# A nanobody on the helical face of FliS

The surface covered by this nanobody (VHH) lay on the helices of FliS, a flagellar export chaperone from Gammaproteobacteria. It mixed small and aliphatic side chains with acidic and basic ones.

The target sequence: MLIAGAQDRIAEARGAMERQQVARQGELVGKAISIVDNLRVSLDHSKGGELAGNLGDLYDYMQRRLVEANATSDPAILAEVHGLLGTVREGWEAIPAEFRHSAT

The starting nanobody: QVQLVESGGGLVQAGGSLRLSCAASRSKYPMDLMGWYRQAPGKQRELVADIYSDGTPKYADSVKGRFTIARDNAKNTAYLQMNSLKPEDTAVYYCNALRTKPLALMLWGQGTQVTVSS

Residues were numbered sequentially along each chain, without an antibody numbering scheme. All structures and outcomes came from computation, and none from experiment.

One stretch of the target presented Gly30, Ile33, Ser34 and Asp37 to the nanobody's CDR3. Another, running from Asp60 through Arg64 and Val67 to Ala71, faced all three CDRs and part of the framework. Each round made replacements in the template, meaning the best design up to that point, and was judged against it.

## CDR3 beside Val67

Consider M106L, which was predicted to worsen binding. The binder's Met106, in CDR3, had packed against the target's Val67 and Asn70, whereas the leucine variant could not be placed on the target with confidence. Leucine is similarly hydrophobic but shorter and branched, so the site may have needed the reach and flexibility of methionine. The starting design remained the template.

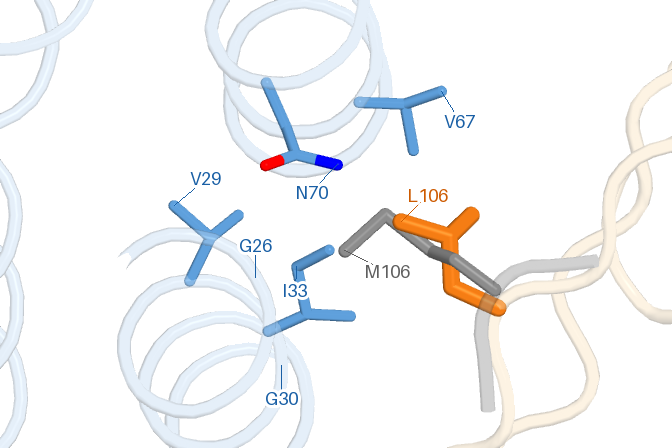
M106L, with the old side chain in gray, the new one in orange and target residues, including Val67 and Asn70, in blue. Dashes in these pictures mark polar contacts in a single prediction; a bond that most other predictions lack is treated as absent in the text.

## CDR2 over Asp60 and Arg64

The variant carrying both Y52K and P57T performed worse than the template in the predictions. In CDR2, Tyr52 had rested on the target's Asp60 and Arg64, while Pro57 only grazed Arg64. No reliable binding geometry emerged for the variant. Lysine might have paired with Asp60, but it also removed a ring and brought positive charge toward an arginine. Neither replacement could be blamed separately, and both were dropped.

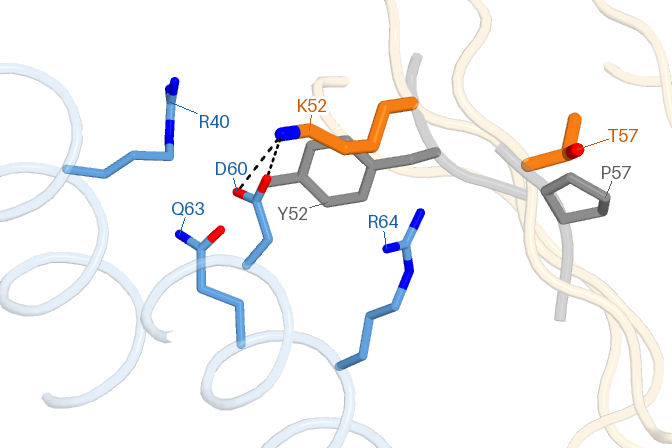
Y52K and P57T, shown with the target's Arg40, Asp60, Gln63 and Arg64.

Y52F strengthened predicted binding to the target. Phenylalanine lay on the target's Asp60 and Arg64 just as tyrosine had, suggesting that the ring was useful and its hydroxyl dispensable. An aromatic face can lie comfortably along an arginine side chain. In the binder's framework, Tyr37 gained packing with the target's Thr72, and Leu47 with Glu68, so a small adjustment in seating may have contributed. The Phe52 design became the template.

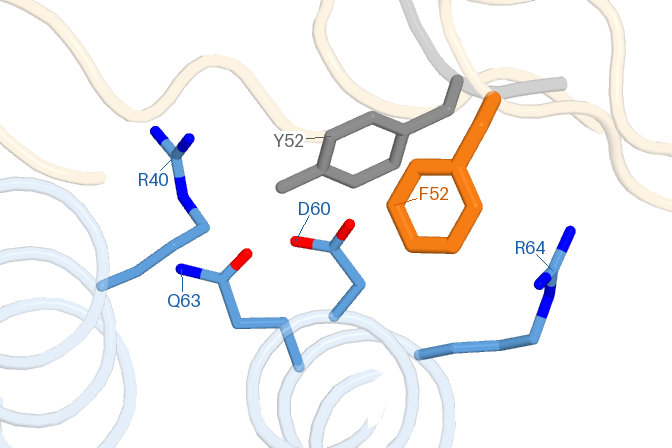
Y52F, shown with the target's Arg40, Asp60, Gln63 and Arg64.

With P57T alone added to that template, the binder was predicted to underperform it by a wide margin. The proline's faint contact with the target's Arg64 could not account for the loss of a dependable bound model. Proline restricts the backbone, and this template may have relied on that restraint to present CDR2. Pro57 stayed.

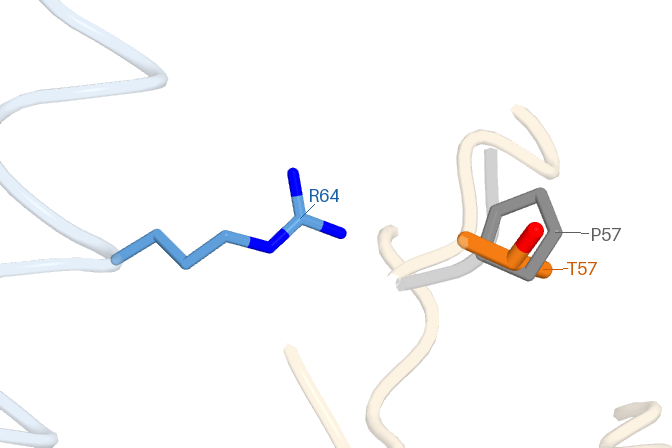
P57T beside the target's Arg64, with the variant laid onto the earlier design's pose.

## CDR3 along Gly30 to Asp37

The A104L variant was a much weaker predicted binder than the template. The CDR3 alanine had lightly brushed the target's Gly30, Ile33 and Ser34, and with leucine the complex became uncertain. A light contact can look like room to grow, but small target residues let a loop approach the helix backbone closely, and there was probably little space for more than a methyl group. Alanine was retained.

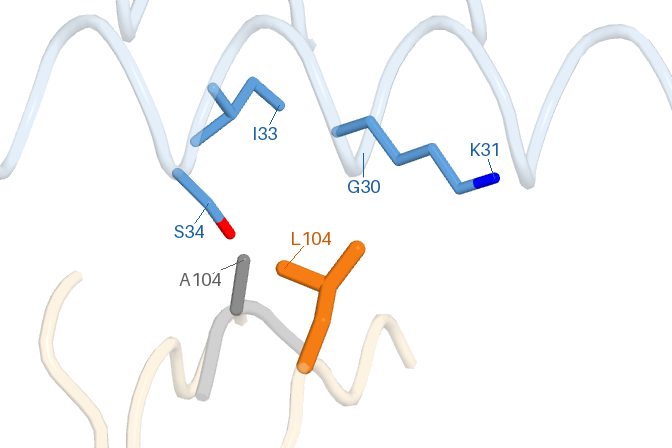
A104L, shown with the target's Gly30, Lys31, Ile33 and Ser34.

Consider next K101V, which greatly worsened computed binding. Lys101 in CDR3 had formed a salt bridge with the target's Asp37, although it also lay near the like charge of Arg40. Valine could neither reach far nor pair with a carboxylate, and the variant found no convincing placement. The salt bridge was apparently worth more than any relief from repulsion, and the lysine stayed.

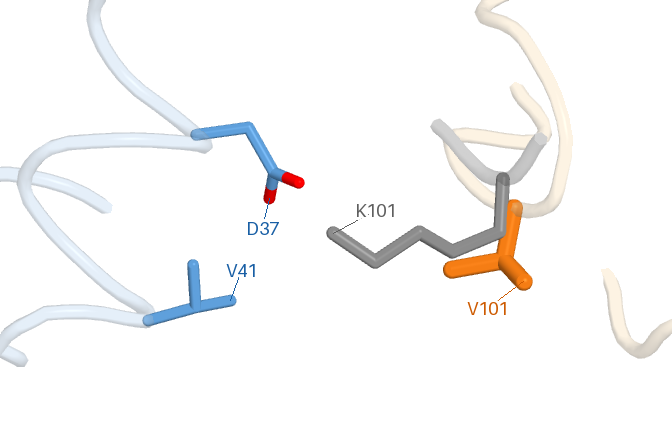
K101V near the target's Asp37 and Val41, with the variant laid onto the earlier design's pose.

## The loops around Arg64 and Val67

Against the target, the N96I variant performed worse in the model than the template. At the base of CDR3, asparagine and isoleucine alike made only marginal contact with the target's Val67, so the added hydrophobicity bought no real packing. Meanwhile the binder's Leu47 lost its contact with the target's Glu68, perhaps reflecting a shift in how the framework sat. The replacement was discarded.

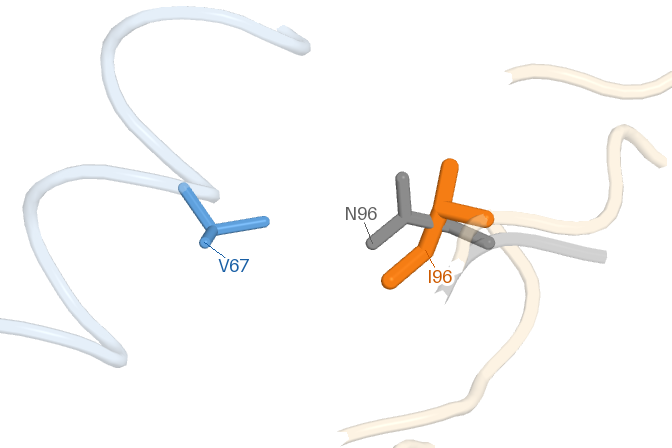
N96I, shown with the target's Val67.

D50P sharply weakened predicted binding. Asp50, at the start of CDR2, had both packed against the target's Arg64 and formed a salt bridge with it. The proline variant gave no trustworthy complex. Proline removed the countercharge and also a backbone NH, which could have disturbed the strand leading into the loop, and this round could not separate the two effects. Asp50 was kept.

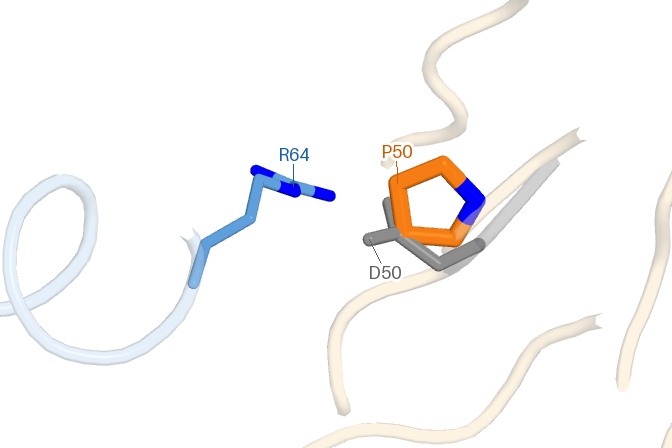
D50P beside the target's Arg64, with the variant laid onto the earlier design's pose.

With L33V and K58N in place, the binder appeared in the predictions to fall far short of the template. Leu33 in CDR1 had packed on the target's Arg64 and Val67. Lys58 in CDR2 had lain along Arg64 and formed a salt bridge with Glu68, while sitting close to the positive Arg65. Both side chains were shortened, and the variant's position on the target was left unresolved. The loss could not be divided between them, and the pair was set aside.

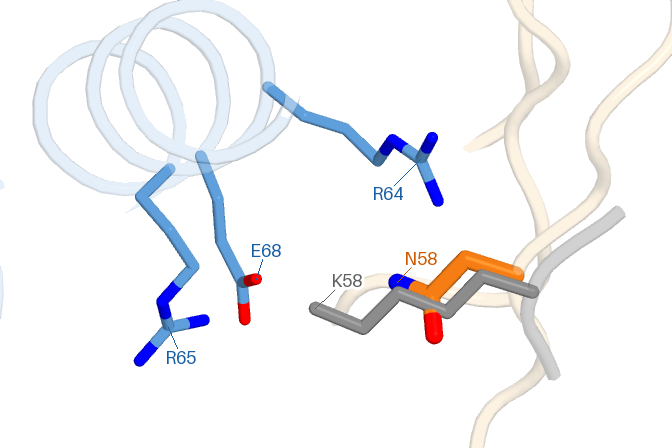
K58N, shown with the target's Arg64, Arg65 and Glu68.

The variant combining L33V with K101R was also a far weaker binder by prediction, with no well-defined bound arrangement. Valine may have been too short to reproduce leucine's packing on the target's Arg64 and Val67. Arginine preserved the charge that Lys101 had offered to Asp37, but would have put a broader cationic group near the target's Arg40. Either could have been responsible, and the template was unchanged.

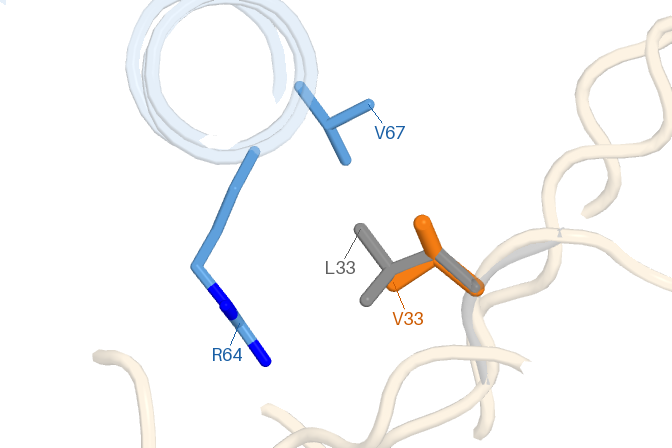
L33V near the target's Arg64 and Val67, with the variant laid onto the earlier design's pose.

Consider I51Y, which made modelled binding much worse. Ile51 in CDR2 had scarcely met the target's Arg64, so its contacts did not explain why the variant lacked a credible docked structure. This position usually points into a nanobody's own core, where tyrosine might have displaced the neighbouring Asp50 and Phe52. Isoleucine was retained.

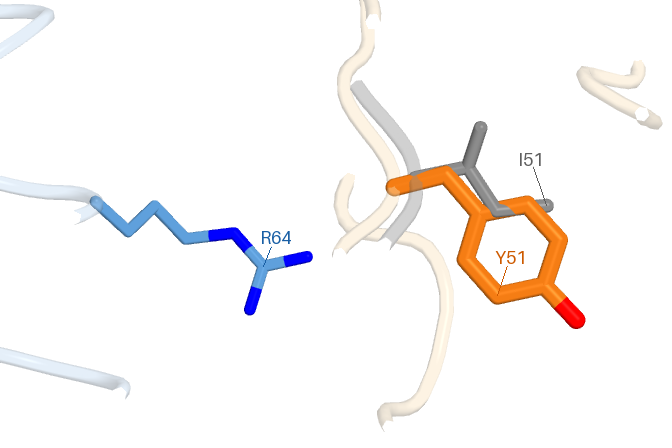
I51Y beside the target's Arg64, with the variant laid onto the earlier design's pose.

The L33M variant performed far worse than the template in the calculations. The packing of the binder's Leu33 on the target's Arg64 and Val67 gave way to an uncertain complex. Since methionine is about as large and also nonpolar, the site seemed to select for leucine's particular branched shape, a reading consistent with both valine-containing variants. Leu33 stayed.

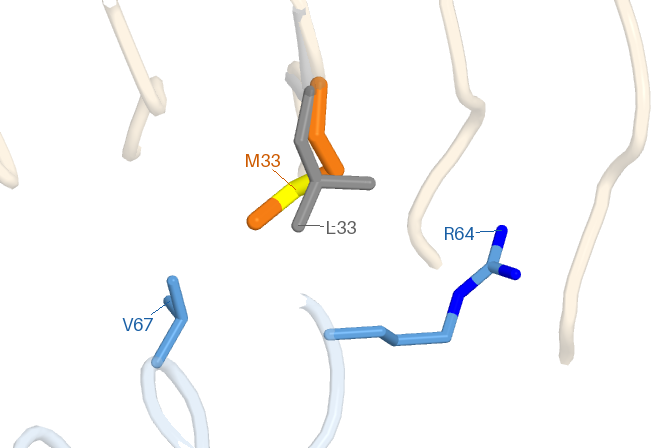
L33M near the target's Arg64 and Val67, with the variant laid onto the earlier design's pose.

K58I greatly weakened predicted binding. It removed the like charge near the target's Arg65, but also the salt bridge to Glu68, and no firm placement was obtained. A branched hydrocarbon was probably a poor partner for the charged cluster of Arg64, Arg65 and Glu68, where a polar side chain could stay hydrated or form hydrogen bonds. The template kept its lysine.

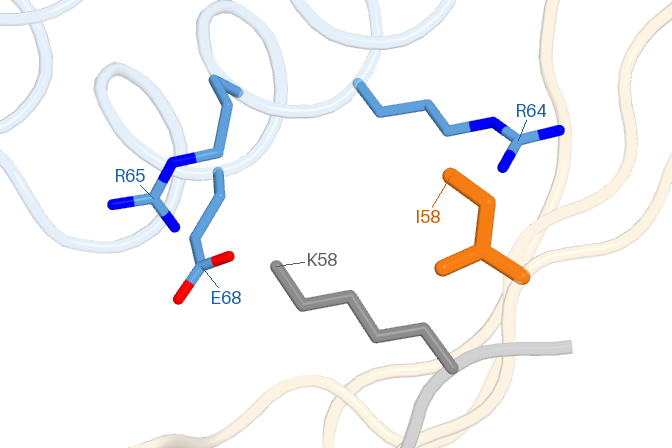
K58I, shown with the target's Arg64, Arg65 and Glu68.

## CDR1 and CDR2 around Gln63 and Arg64

With D32Y and K58N together, the binder was predicted to outbind the template by a wide margin. Asp32 in CDR1 had made no persistent contact with the target. Tyr32 packed on the target's Arg40 and Gln63 and hydrogen-bonded to Asp60 and Gln63, a setting suited to a ring with a polar tip. Asn58 still packed on Arg64, shedding both the salt bridge with Glu68 and the repulsion from Arg65.

Elsewhere, the binder's Thr100 gained a hydrogen bond to the target's Asp37. The binder's Leu33 lost its packing on Val67, Tyr37 its packing on Thr72, and Thr56 its backbone hydrogen bond to Arg64. The new tyrosine contacts offered a plausible explanation for the gain, but neither replacement was tested alone. Both were carried into the new template.

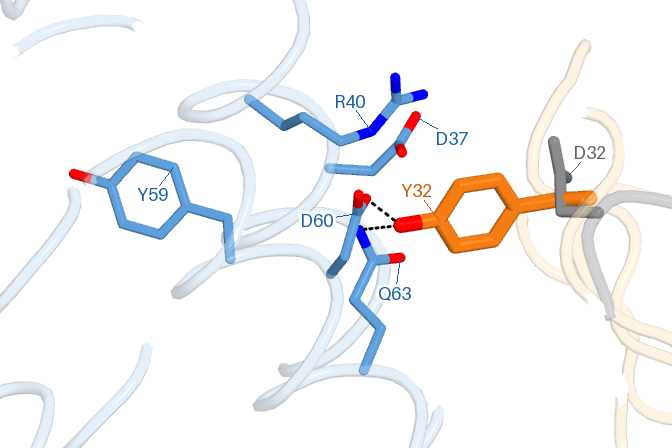
D32Y, shown with the target's Asp37, Arg40, Tyr59, Asp60 and Gln63.

## The CDR2 edge and CDR3

The P57T variant of this template was about equal to it in predicted binding. Threonine gave up proline's slight touch on the target's Arg64, and the binder's Asp54 came near the like-charged Asp60. The same replacement had been very costly earlier, so its effect depended on the surrounding design. The contacts did not show why, though the revised interface may have relied less on a rigid CDR2. Pro57 was kept.

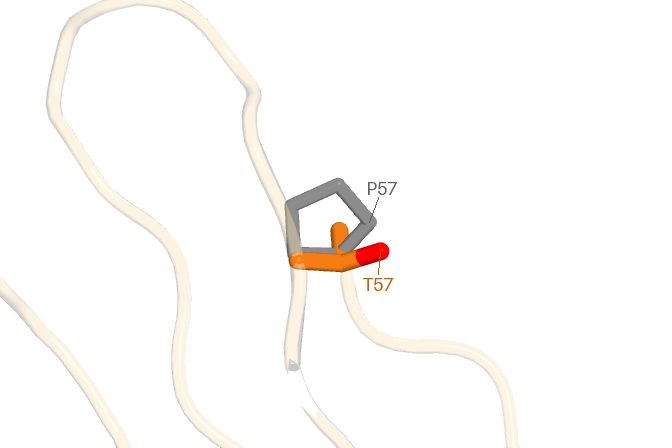
P57T, with no target residue close enough to be drawn.

Consider the pair L98F and A104M, which severely worsened computed binding. In CDR3, Leu98 had packed on the target's Ile33 and Val67, and Ala104 by now sat snugly against Gly30, Ile33 and Ser34. With both enlarged, the model could not settle on a complex. Crowding would agree with the earlier result for leucine at 104, although the share due to phenylalanine was unknown. Neither replacement was adopted.

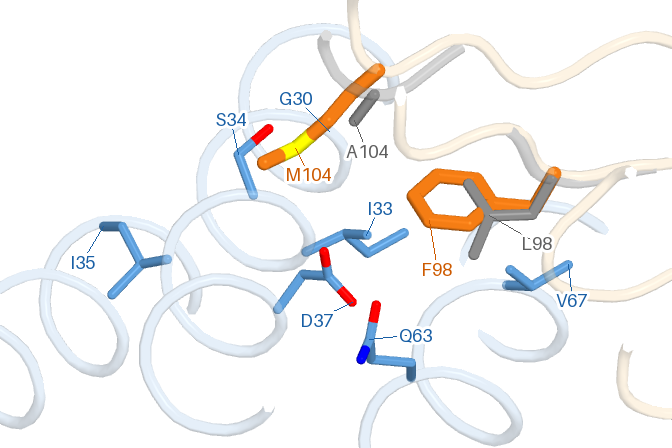
L98F and A104M among the target's Gly30, Ile33, Ser34, Asp37, Gln63 and Val67, with the variant laid onto the earlier design's pose.

Against the target, the R99Q variant performed on par with the template in the predictions. Neither side chain at this CDR3 position made lasting contact with the target, so the charge probably mattered little. The binder's Met106 gained packing on the target's Gly26, while Thr100 lost its hydrogen bond to Asp37. The template remained as it was.

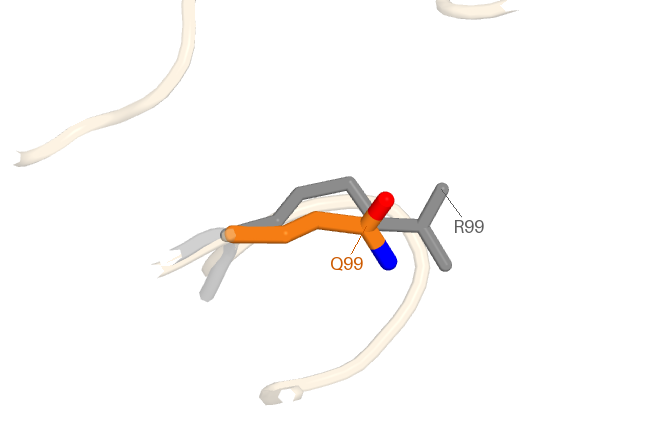
R99Q, with no target residue close enough to be drawn.

## What the FliS surface favored

The best design carried D32Y, Y52F and K58N. It was predicted to bind far better than the starting nanobody, with a confidently modelled interface.

Its sequence: QVQLVESGGGLVQAGGSLRLSCAASRSKYPMYLMGWYRQAPGKQRELVADIFSDGTPNYADSVKGRFTIARDNAKNTAYLQMNSLKPEDTAVYYCNALRTKPLALMLWGQGTQVTVSS

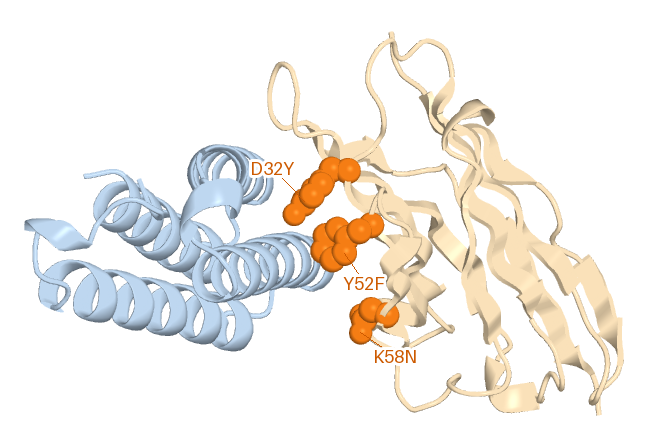
The whole final complex, with the target in pale blue, the binder in pale orange and the side chains that differ from the start as orange spheres.

Around the target's Arg64, the predictions favored an aspartate at binder position 50 for the salt bridge, leucine at 33 and a phenylalanine ring at 52. They also favored tyrosine at 32, reaching the target's Arg40, Asp60 and Gln63, in combination with a neutral, polar asparagine at 58.

In CDR3, the preferred arrangement held Thr100 and Lys101 against the target's Asp37, a small alanine at 104 against Gly30, Ile33 and Ser34, and Leu98 and a flexible Met106 on Ile33 and Val67. The framework residues Tyr37, Leu47 and Trp108, never varied, covered the target's Glu68 and Ala71.

The predictions argued against giving up the charges at binder positions 50 and 101, adding bulk at 51 or 104, placing isoleucine at 58 or 96, and treating leucine and methionine as interchangeable at 33 or 106. Position 99 tolerated glutamine, while proline was the safer choice at 57, where tolerance of threonine depended on the rest of the interface.